Client: My target is an inhibitor I9 domain-containing protein from Wallemia mellicola. The site is a face of beta strands and the loops around them, and the binder is a nanobody.

Target: MNAEQHERYIVVFKDSASDAEIKNYAQEVESGGGKIVHHYNPDGIMKSFAGHIPQNVYTSLSAQSGQSPIDFIEKDKEMKIQ

Starting binder: QVQLQESGGGLVQAGGSLRLSCAASGTIFRIYIAGWYRQAPGKEREFVATITSGGRTKYADSVKGRFTISRDNAKNTVYLQMNSLKPEDTAVYYCAVLVFPDDYDGPAEDYWGQGTQVTVSS

Predicted complex (target, then binder):
Amino acid sequence: MNAEQHERYIVVFKDSASDAEIKNYAQEVESGGGKIVHHYNPDGIMKSFAGHIPQNVYTSLSAQSGQSPIDFIEKDKEMKIQ
Amino acid sequence: QVQLQESGGGLVQAGGSLRLSCAASGTIFRIYIAGWYRQAPGKEREFVATITSGGRTKYADSVKGRFTISRDNAKNTVYLQMNSLKPEDTAVYYCAVLVFPDDYDGPAEDYWGQGTQVTVSS
Repeated sequence: MNAEQHERYIVVFKDSASDAEIKNYAQEVESGGGKIVHHYNPDGIMKSFAGHIPQNVYTSLSAQSGQSPIDFIEKDKEMKIQ
Repeated sequence: QVQLQESGGGLVQAGGSLRLSCAASGTIFRIYIAGWYRQAPGKEREFVATITSGGRTKYADSVKGRFTISRDNAKNTVYLQMNSLKPEDTAVYYCAVLVFPDDYDGPAEDYWGQGTQVTVSS
């Protein structure tokens, strides 16, 4: 799989989401052919990860967000600040 | 390296307002997520607010409706407007950012400020 062909997203989780749940969702992305570029950091500023997510995986995650630990999914847009 | 400088803290009476600022500087970087956290003495650090590069915001229930996070991407600065302050808002407030390096293939990194004291008297 060429990960550069998939759109890049940030997946943000509800405060109630456990570390294990977040890591399981990141694994689902990888299993579906995606690539995590920002791994979940339990000591970080937000319960989130970012990666290149295949469209079918994105659709599956988006359909679940109301009944899952996912709060929202946002499309990441490259912006270089100089 | 990214450097964060918080300002705007101080002593204020209950019901008052403060505006915290967090200026980010350094080499080439892009702020992906920015946020504010706070820590009262003897307590764990707690989430206050975050804002994404797309402008989506998230707040702790205890501050919702009273605090507003915003960002000025041109100045690489993040703000926290704190209204209707209560004594229980007393804490050291920390700015934090998640940045992507210039190399899009590199891992994102978290940076934390040194904190600014907010004291709300009754």

Consultant: Every structure and binding outcome here is computed, and none is measured. Numbering runs sequentially along each chain, with no antibody scheme. Each mutant is compared with the parent sequence, meaning the best design so far.

Client: Is the mutant with Y32→I and T52→S a tighter or a looser binder than the start?

Consultant: Tighter, by prediction, so it becomes the parent sequence. In CDR1, I32 keeps the tyrosine's contact with target I10 but leaves target D76. In CDR2, S52 still lies against target F72 and hydrogen-bonds to target E74. Binder S53 and Y104 gain hydrogen bonds, while binder K58 loses its salt bridge to target D71. A compact hydrophobic side chain may suit target I10 better, though either swap could be responsible.

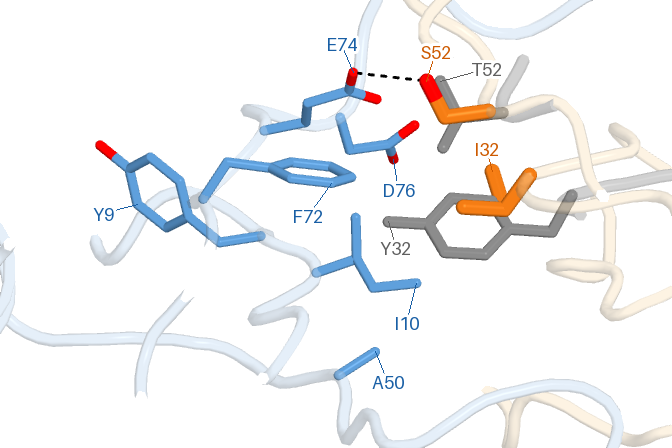
Y32→I and T52→S near target I10, F72, E74 and D76, with old side chains gray, new ones orange and target residues blue. Each close-up shows one of several predicted models, with close polar atoms joined by dashes; the description keeps to bonds found in a majority of the models.

Client: Would you expect R56→V to loosen the binder's hold?

Consultant: No, the predicted hold is about the same, and the parent sequence stays. Valine in this CDR2 position rests on target F72 as arginine does, and binder K58 regains target D71. Covering that ring apparently needs no positive charge.

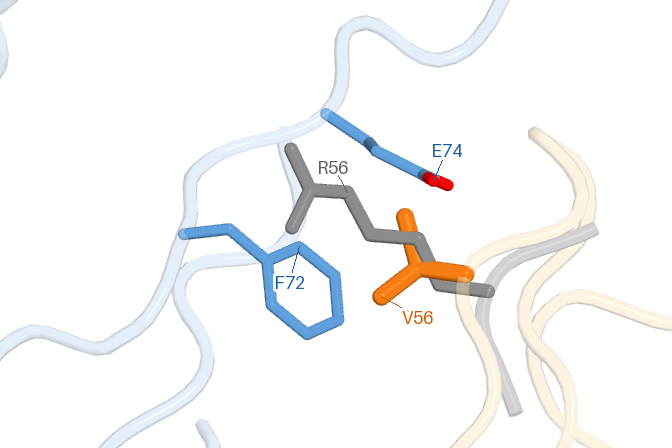
R56→V beside target F72 and E74.

Client: Do S52→K and S53→N make a better binder?

Consultant: No, a worse one in the prediction, so both are dropped. The two CDR2 serines hydrogen-bond to target E74, and S52 also touches target F72. The mutant cannot be placed reliably, so its contacts are unknown. Lysine might seem a natural partner for glutamate, but there may be too little room.

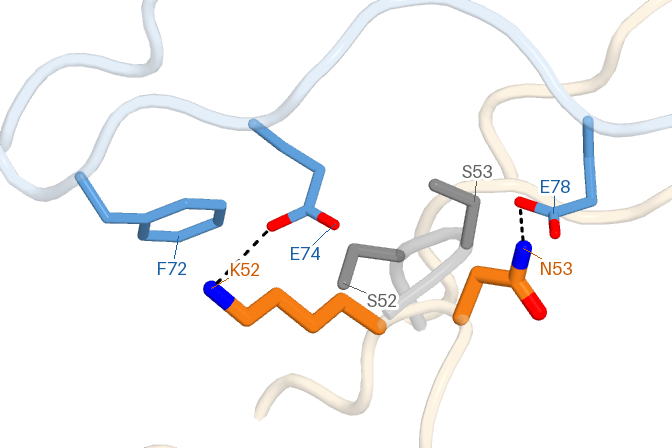
S52→K and S53→N with target F72, E74 and E78.

Client: Explain briefly how I28→N and V97→A change binding.

Consultant: They leave modelled binding much as it is, and neither is kept. Position 28 in CDR1 has no lasting target contact either way, and position 97 in CDR3 only grazes target I45. A new bond from the binder's D103 backbone to target R8 brings no evident benefit.

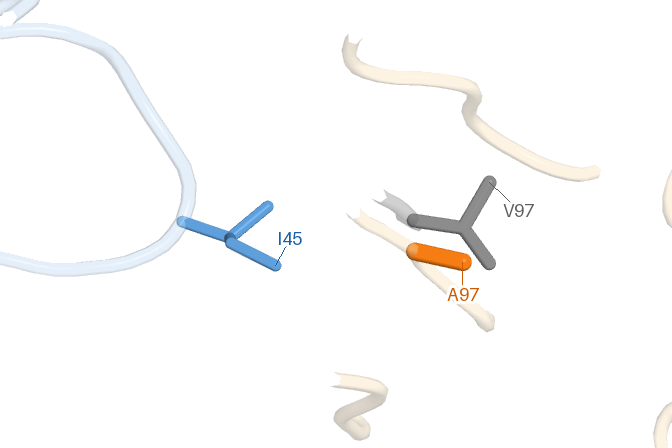
V97→A near target I45.

Client: What consequence do P107→D and D110→E have?

Consultant: Predicted binding becomes stronger, and both CDR3 swaps carry forward. Where D110 only brushes the target, E110 settles against target H38, G44 and I45 and hydrogen-bonds to the I45 backbone. The backbones of binder S53 and P101 also gain bonds to target E74 and R8, respectively. Position 107 still only skims target V37, so glutamate's extra reach is a plausible explanation, though it is not tested alone.

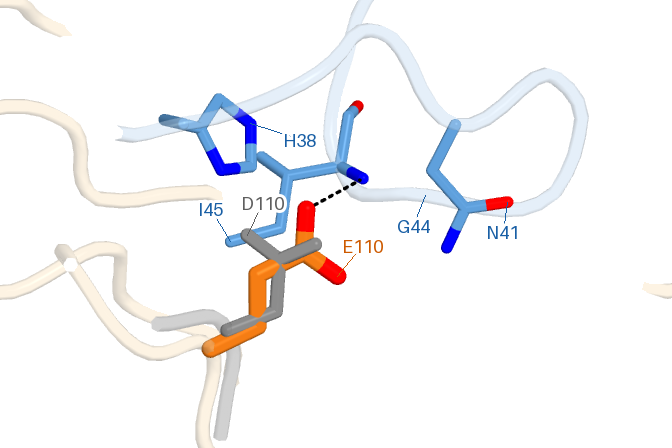
D110→E beside target H38, N41, G44 and I45.

Client: Relative to the parent sequence, is the mutant with I33→F and Y104→S tighter or looser?

Consultant: Looser, as computed, and it is set aside. In CDR1, F33 keeps target I10 and M46 and adds V12 and S48. In CDR3, however, S104 gives up the tyrosine's packing against target Q5 and H52 and its hydrogen bonds with target H6 and H52. Losing that ring may outweigh the new contacts, or phenylalanine may itself fit poorly.

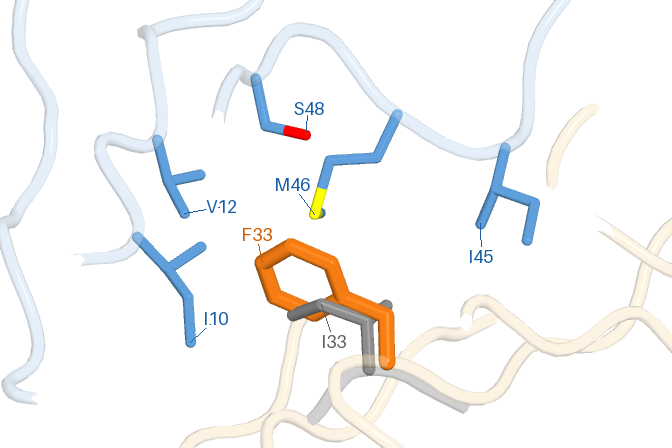
I33→F among target I10, V12, I45, M46 and S48.

Client: Would you expect S53→D and D102→G to loosen the hold?

Consultant: No, they are predicted to tighten it, and both join the parent sequence. In CDR2, D53 keeps the backbone bond to target E74 but loses serine's side-chain bond. In CDR3, position 102 hardly meets target M79 before or after. The contacts don't explain this gain.

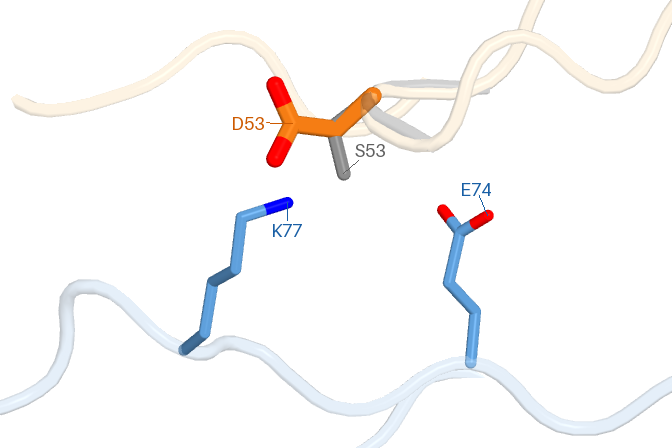
S53→D near target E74 and K77.

Client: Does I33→L improve the binder?

Consultant: No, it is expected to bind worse, so I33 stays. Both side chains touch target I10 and M46, although elsewhere binder Y104 loses target M79. Since the two are the same size, this hydrophobic patch may prefer isoleucine's branching close to the backbone.

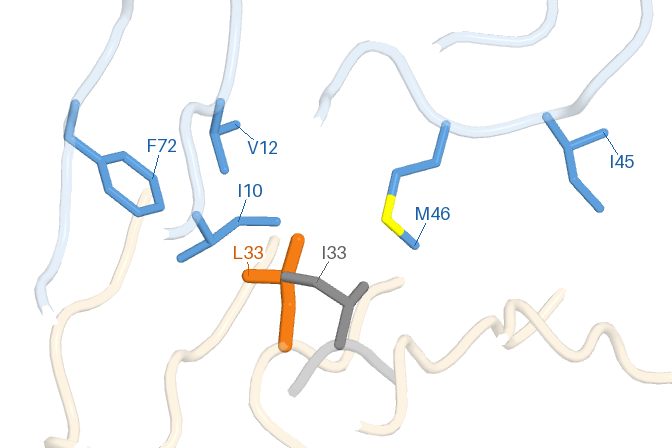
I33→L among target I10, V12, I45, M46 and F72.

Client: How does L98→F change binding?

Consultant: It severely erodes predicted binding and is discarded. L98 in CDR3 sits against target H38, while the mutant has no dependable bound arrangement. My inference is that a rigid aromatic ring is too bulky for the space.

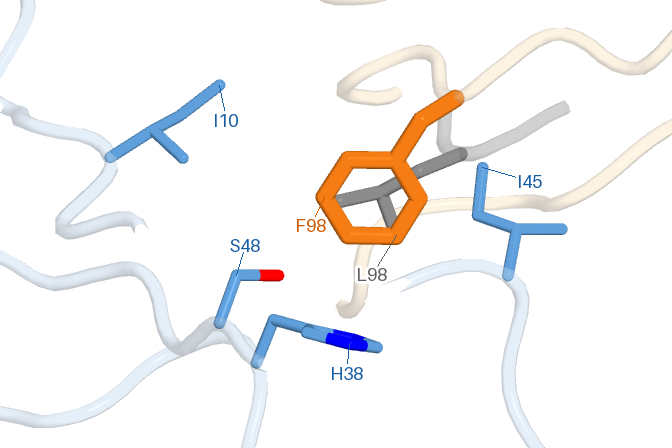
L98→F with target I10, H38, I45 and S48.

Client: What follows from D53→G and Y104→F?

Consultant: Computed binding becomes weaker, so neither is kept. G53 preserves the backbone bond to target E74. F104 still holds target H52, but exchanges target M79 and I81 for R8. Tyrosine's hydroxyl may help orient the ring, or glycine may make CDR2 too flexible; this pair cannot separate the two.

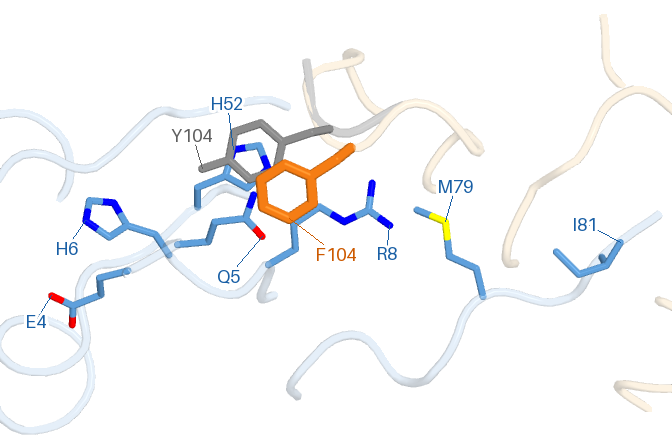
Y104→F near target R8, H52, M79 and I81.

Client: Is the mutant with R56→T and P101→Y tighter or looser than the parent sequence?

Consultant: Far looser in the prediction, and it is dropped. T56 still covers target F72. In CDR3, Y101 loses the hydrogen bond between proline's backbone and target R8, although binder Y104 picks up one to that residue. I suspect the lost proline, since position 56 tolerates valine, but threonine could contribute.

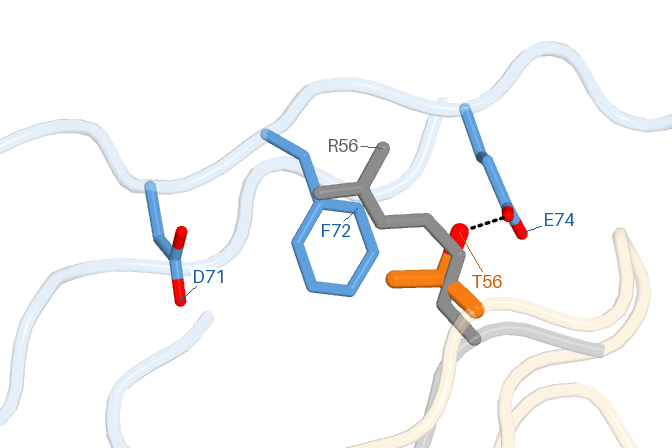
R56→T beside target D71, F72 and E74.

Client: Would you expect P101→Q alone to loosen the hold?

Consultant: Yes, the modelled hold loosens greatly, so P101 stays. Glutamine loses the backbone bond to target R8 and finds no stable replacement. Binder R30 also leaves target E78, and binder Y104 leaves target M79. Every residue has a backbone carbonyl, so proline's value probably lies in stiffening the loop and aiming that group.

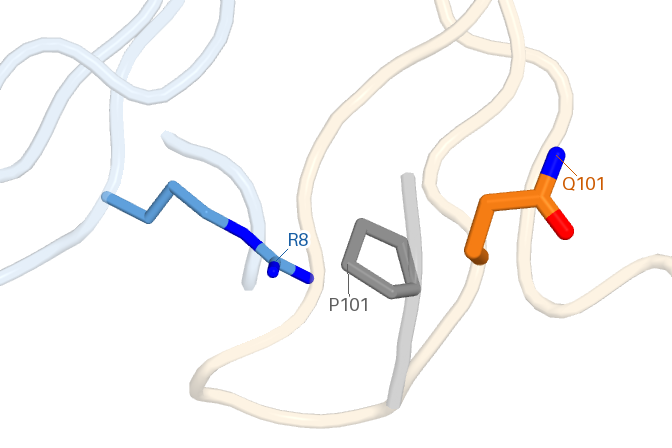
P101→Q near target R8.

Client: Does Y104→P make this a better binder?

Consultant: No, a much worse one by prediction, and Y104 remains. Proline keeps the backbone bond to target H52 but loses the packing against target H52, M79 and I81. That suggests the large side chain matters, although proline may also distort the loop.

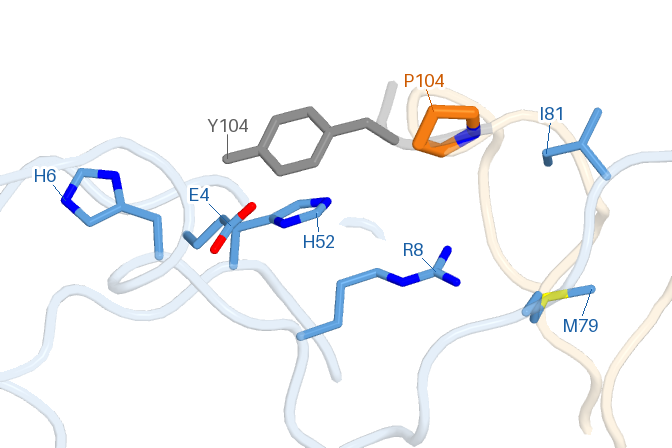
Y104→P with target R8, H52, M79 and I81.

Client: Tell me briefly how I32→Y and S52→T change binding.

Consultant: They sharply erode predicted binding, so this return to the starting residues is rejected. Y32 keeps target I10, touches target D76 and hydrogen-bonds to target E74, while T52 has the same partners as serine. The added contacts don't account for a loss; crowding, or the cost of burying acidic groups, might.

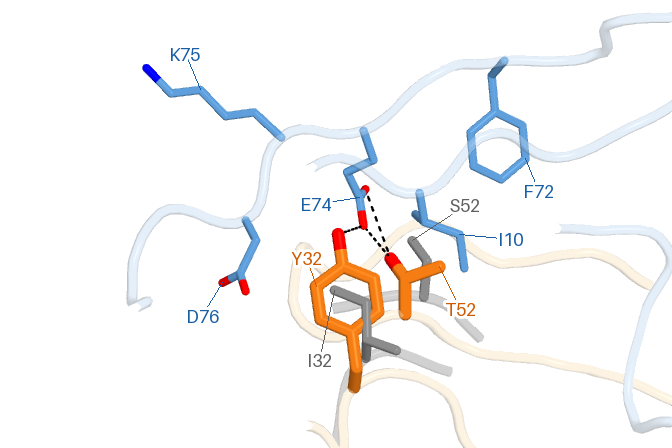
I32→Y and S52→T near target I10, F72, E74 and D76.

Client: What do Y104→E and E109→K do to binding?

Consultant: It is predicted to become far weaker, and the parent sequence stands. E104 loses target H52, M79 and I81 and merely grazes target R8, and binder P101 loses its bond to that arginine. Position 109 in CDR3 has no consistent contact either way. Glutamate is probably a poor substitute for a ring on this partly hydrophobic surface, though the charge reversal at 109 may also count.

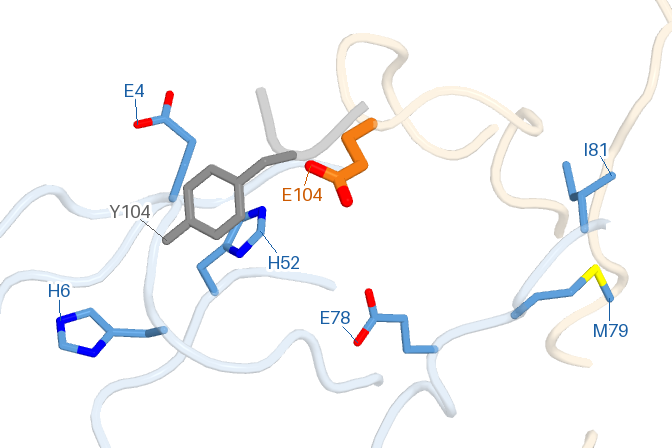
Y104→E near target H6, H52, M79 and I81.

Client: Is the R30→S mutant a tighter or a looser binder?

Consultant: Tighter, as modelled, and it becomes the parent sequence. R30 in CDR1 forms a salt bridge with target D76 but lies near the positive target K77. Serine hydrogen-bonds to D76 instead and keeps touching target E78, while binder F29 gains target M79. Relief of repulsion and the added packing may more than repay the lost salt bridge.

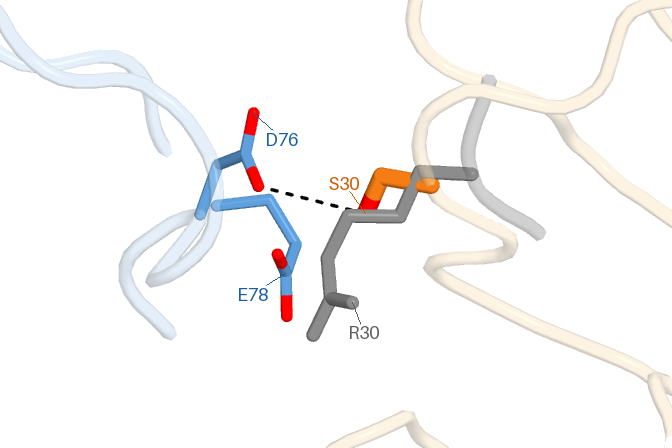
R30→S beside target D76 and E78.

Client: Would you expect K58→R to loosen the hold?

Consultant: No, the computed hold is essentially unchanged, so K58 stays in CDR2. Arginine keeps the salt bridge to target D15, adds one to target D71 and bonds to the target's F13 backbone. Such polar contacts compete with water, which may explain why they bring no clear gain.

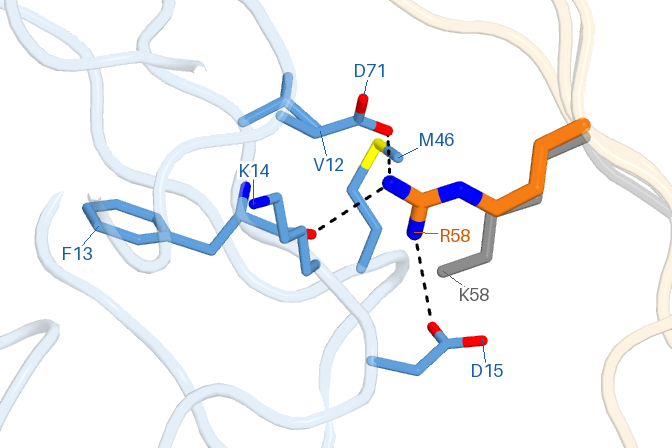
K58→R with target F13, D15 and D71.

Client: Which design is best overall?

Consultant: The one carrying R30→S, Y32→I, T52→S, S53→D, D102→G, P107→D and D110→E, which is predicted to bind far better than the start.

Final binder: QVQLQESGGGLVQAGGSLRLSCAASGTIFSIIIAGWYRQAPGKEREFVATISDGGRTKYADSVKGRFTISRDNAKNTVYLQMNSLKPEDTAVYYCAVLVFPGDYDGDAEEYWGQGTQVTVSS

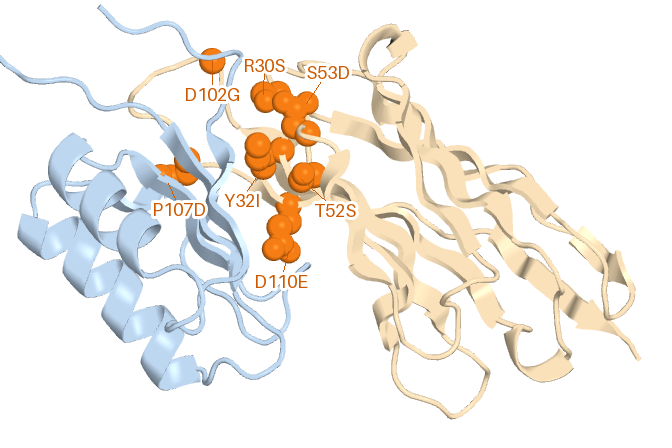
The whole final complex, with the target pale blue, the binder pale orange and side chains that differ from the start as orange spheres.

Client: What does this target want from a binder?

Consultant: The predictions favor closely fitted aliphatic side chains on the strand face: binder I32 and I33 on target I10, with I33 also reaching target M46, and binder L98 on target H38. Binder Y37, A96 and W112 surround target I45, though they are never varied. A glutamate at binder 110, long enough to reach that residue's backbone, also appears to suit the site.

In CDR3 they favor P101, whose backbone bonds to target R8, and Y104, which spans target H52, M79 and I81. Near the target's acidic E74 and D76, they favor small hydrogen-bonding residues, binder S52 and S30.

They argue against phenylalanine at binder 98, leucine at 33, larger residues at 32 and 52 together, and replacing P101 or Y104. Binder positions 28, 56, 58 and 97 tolerate some change, and extra contacts alone are no promise of tighter predicted binding.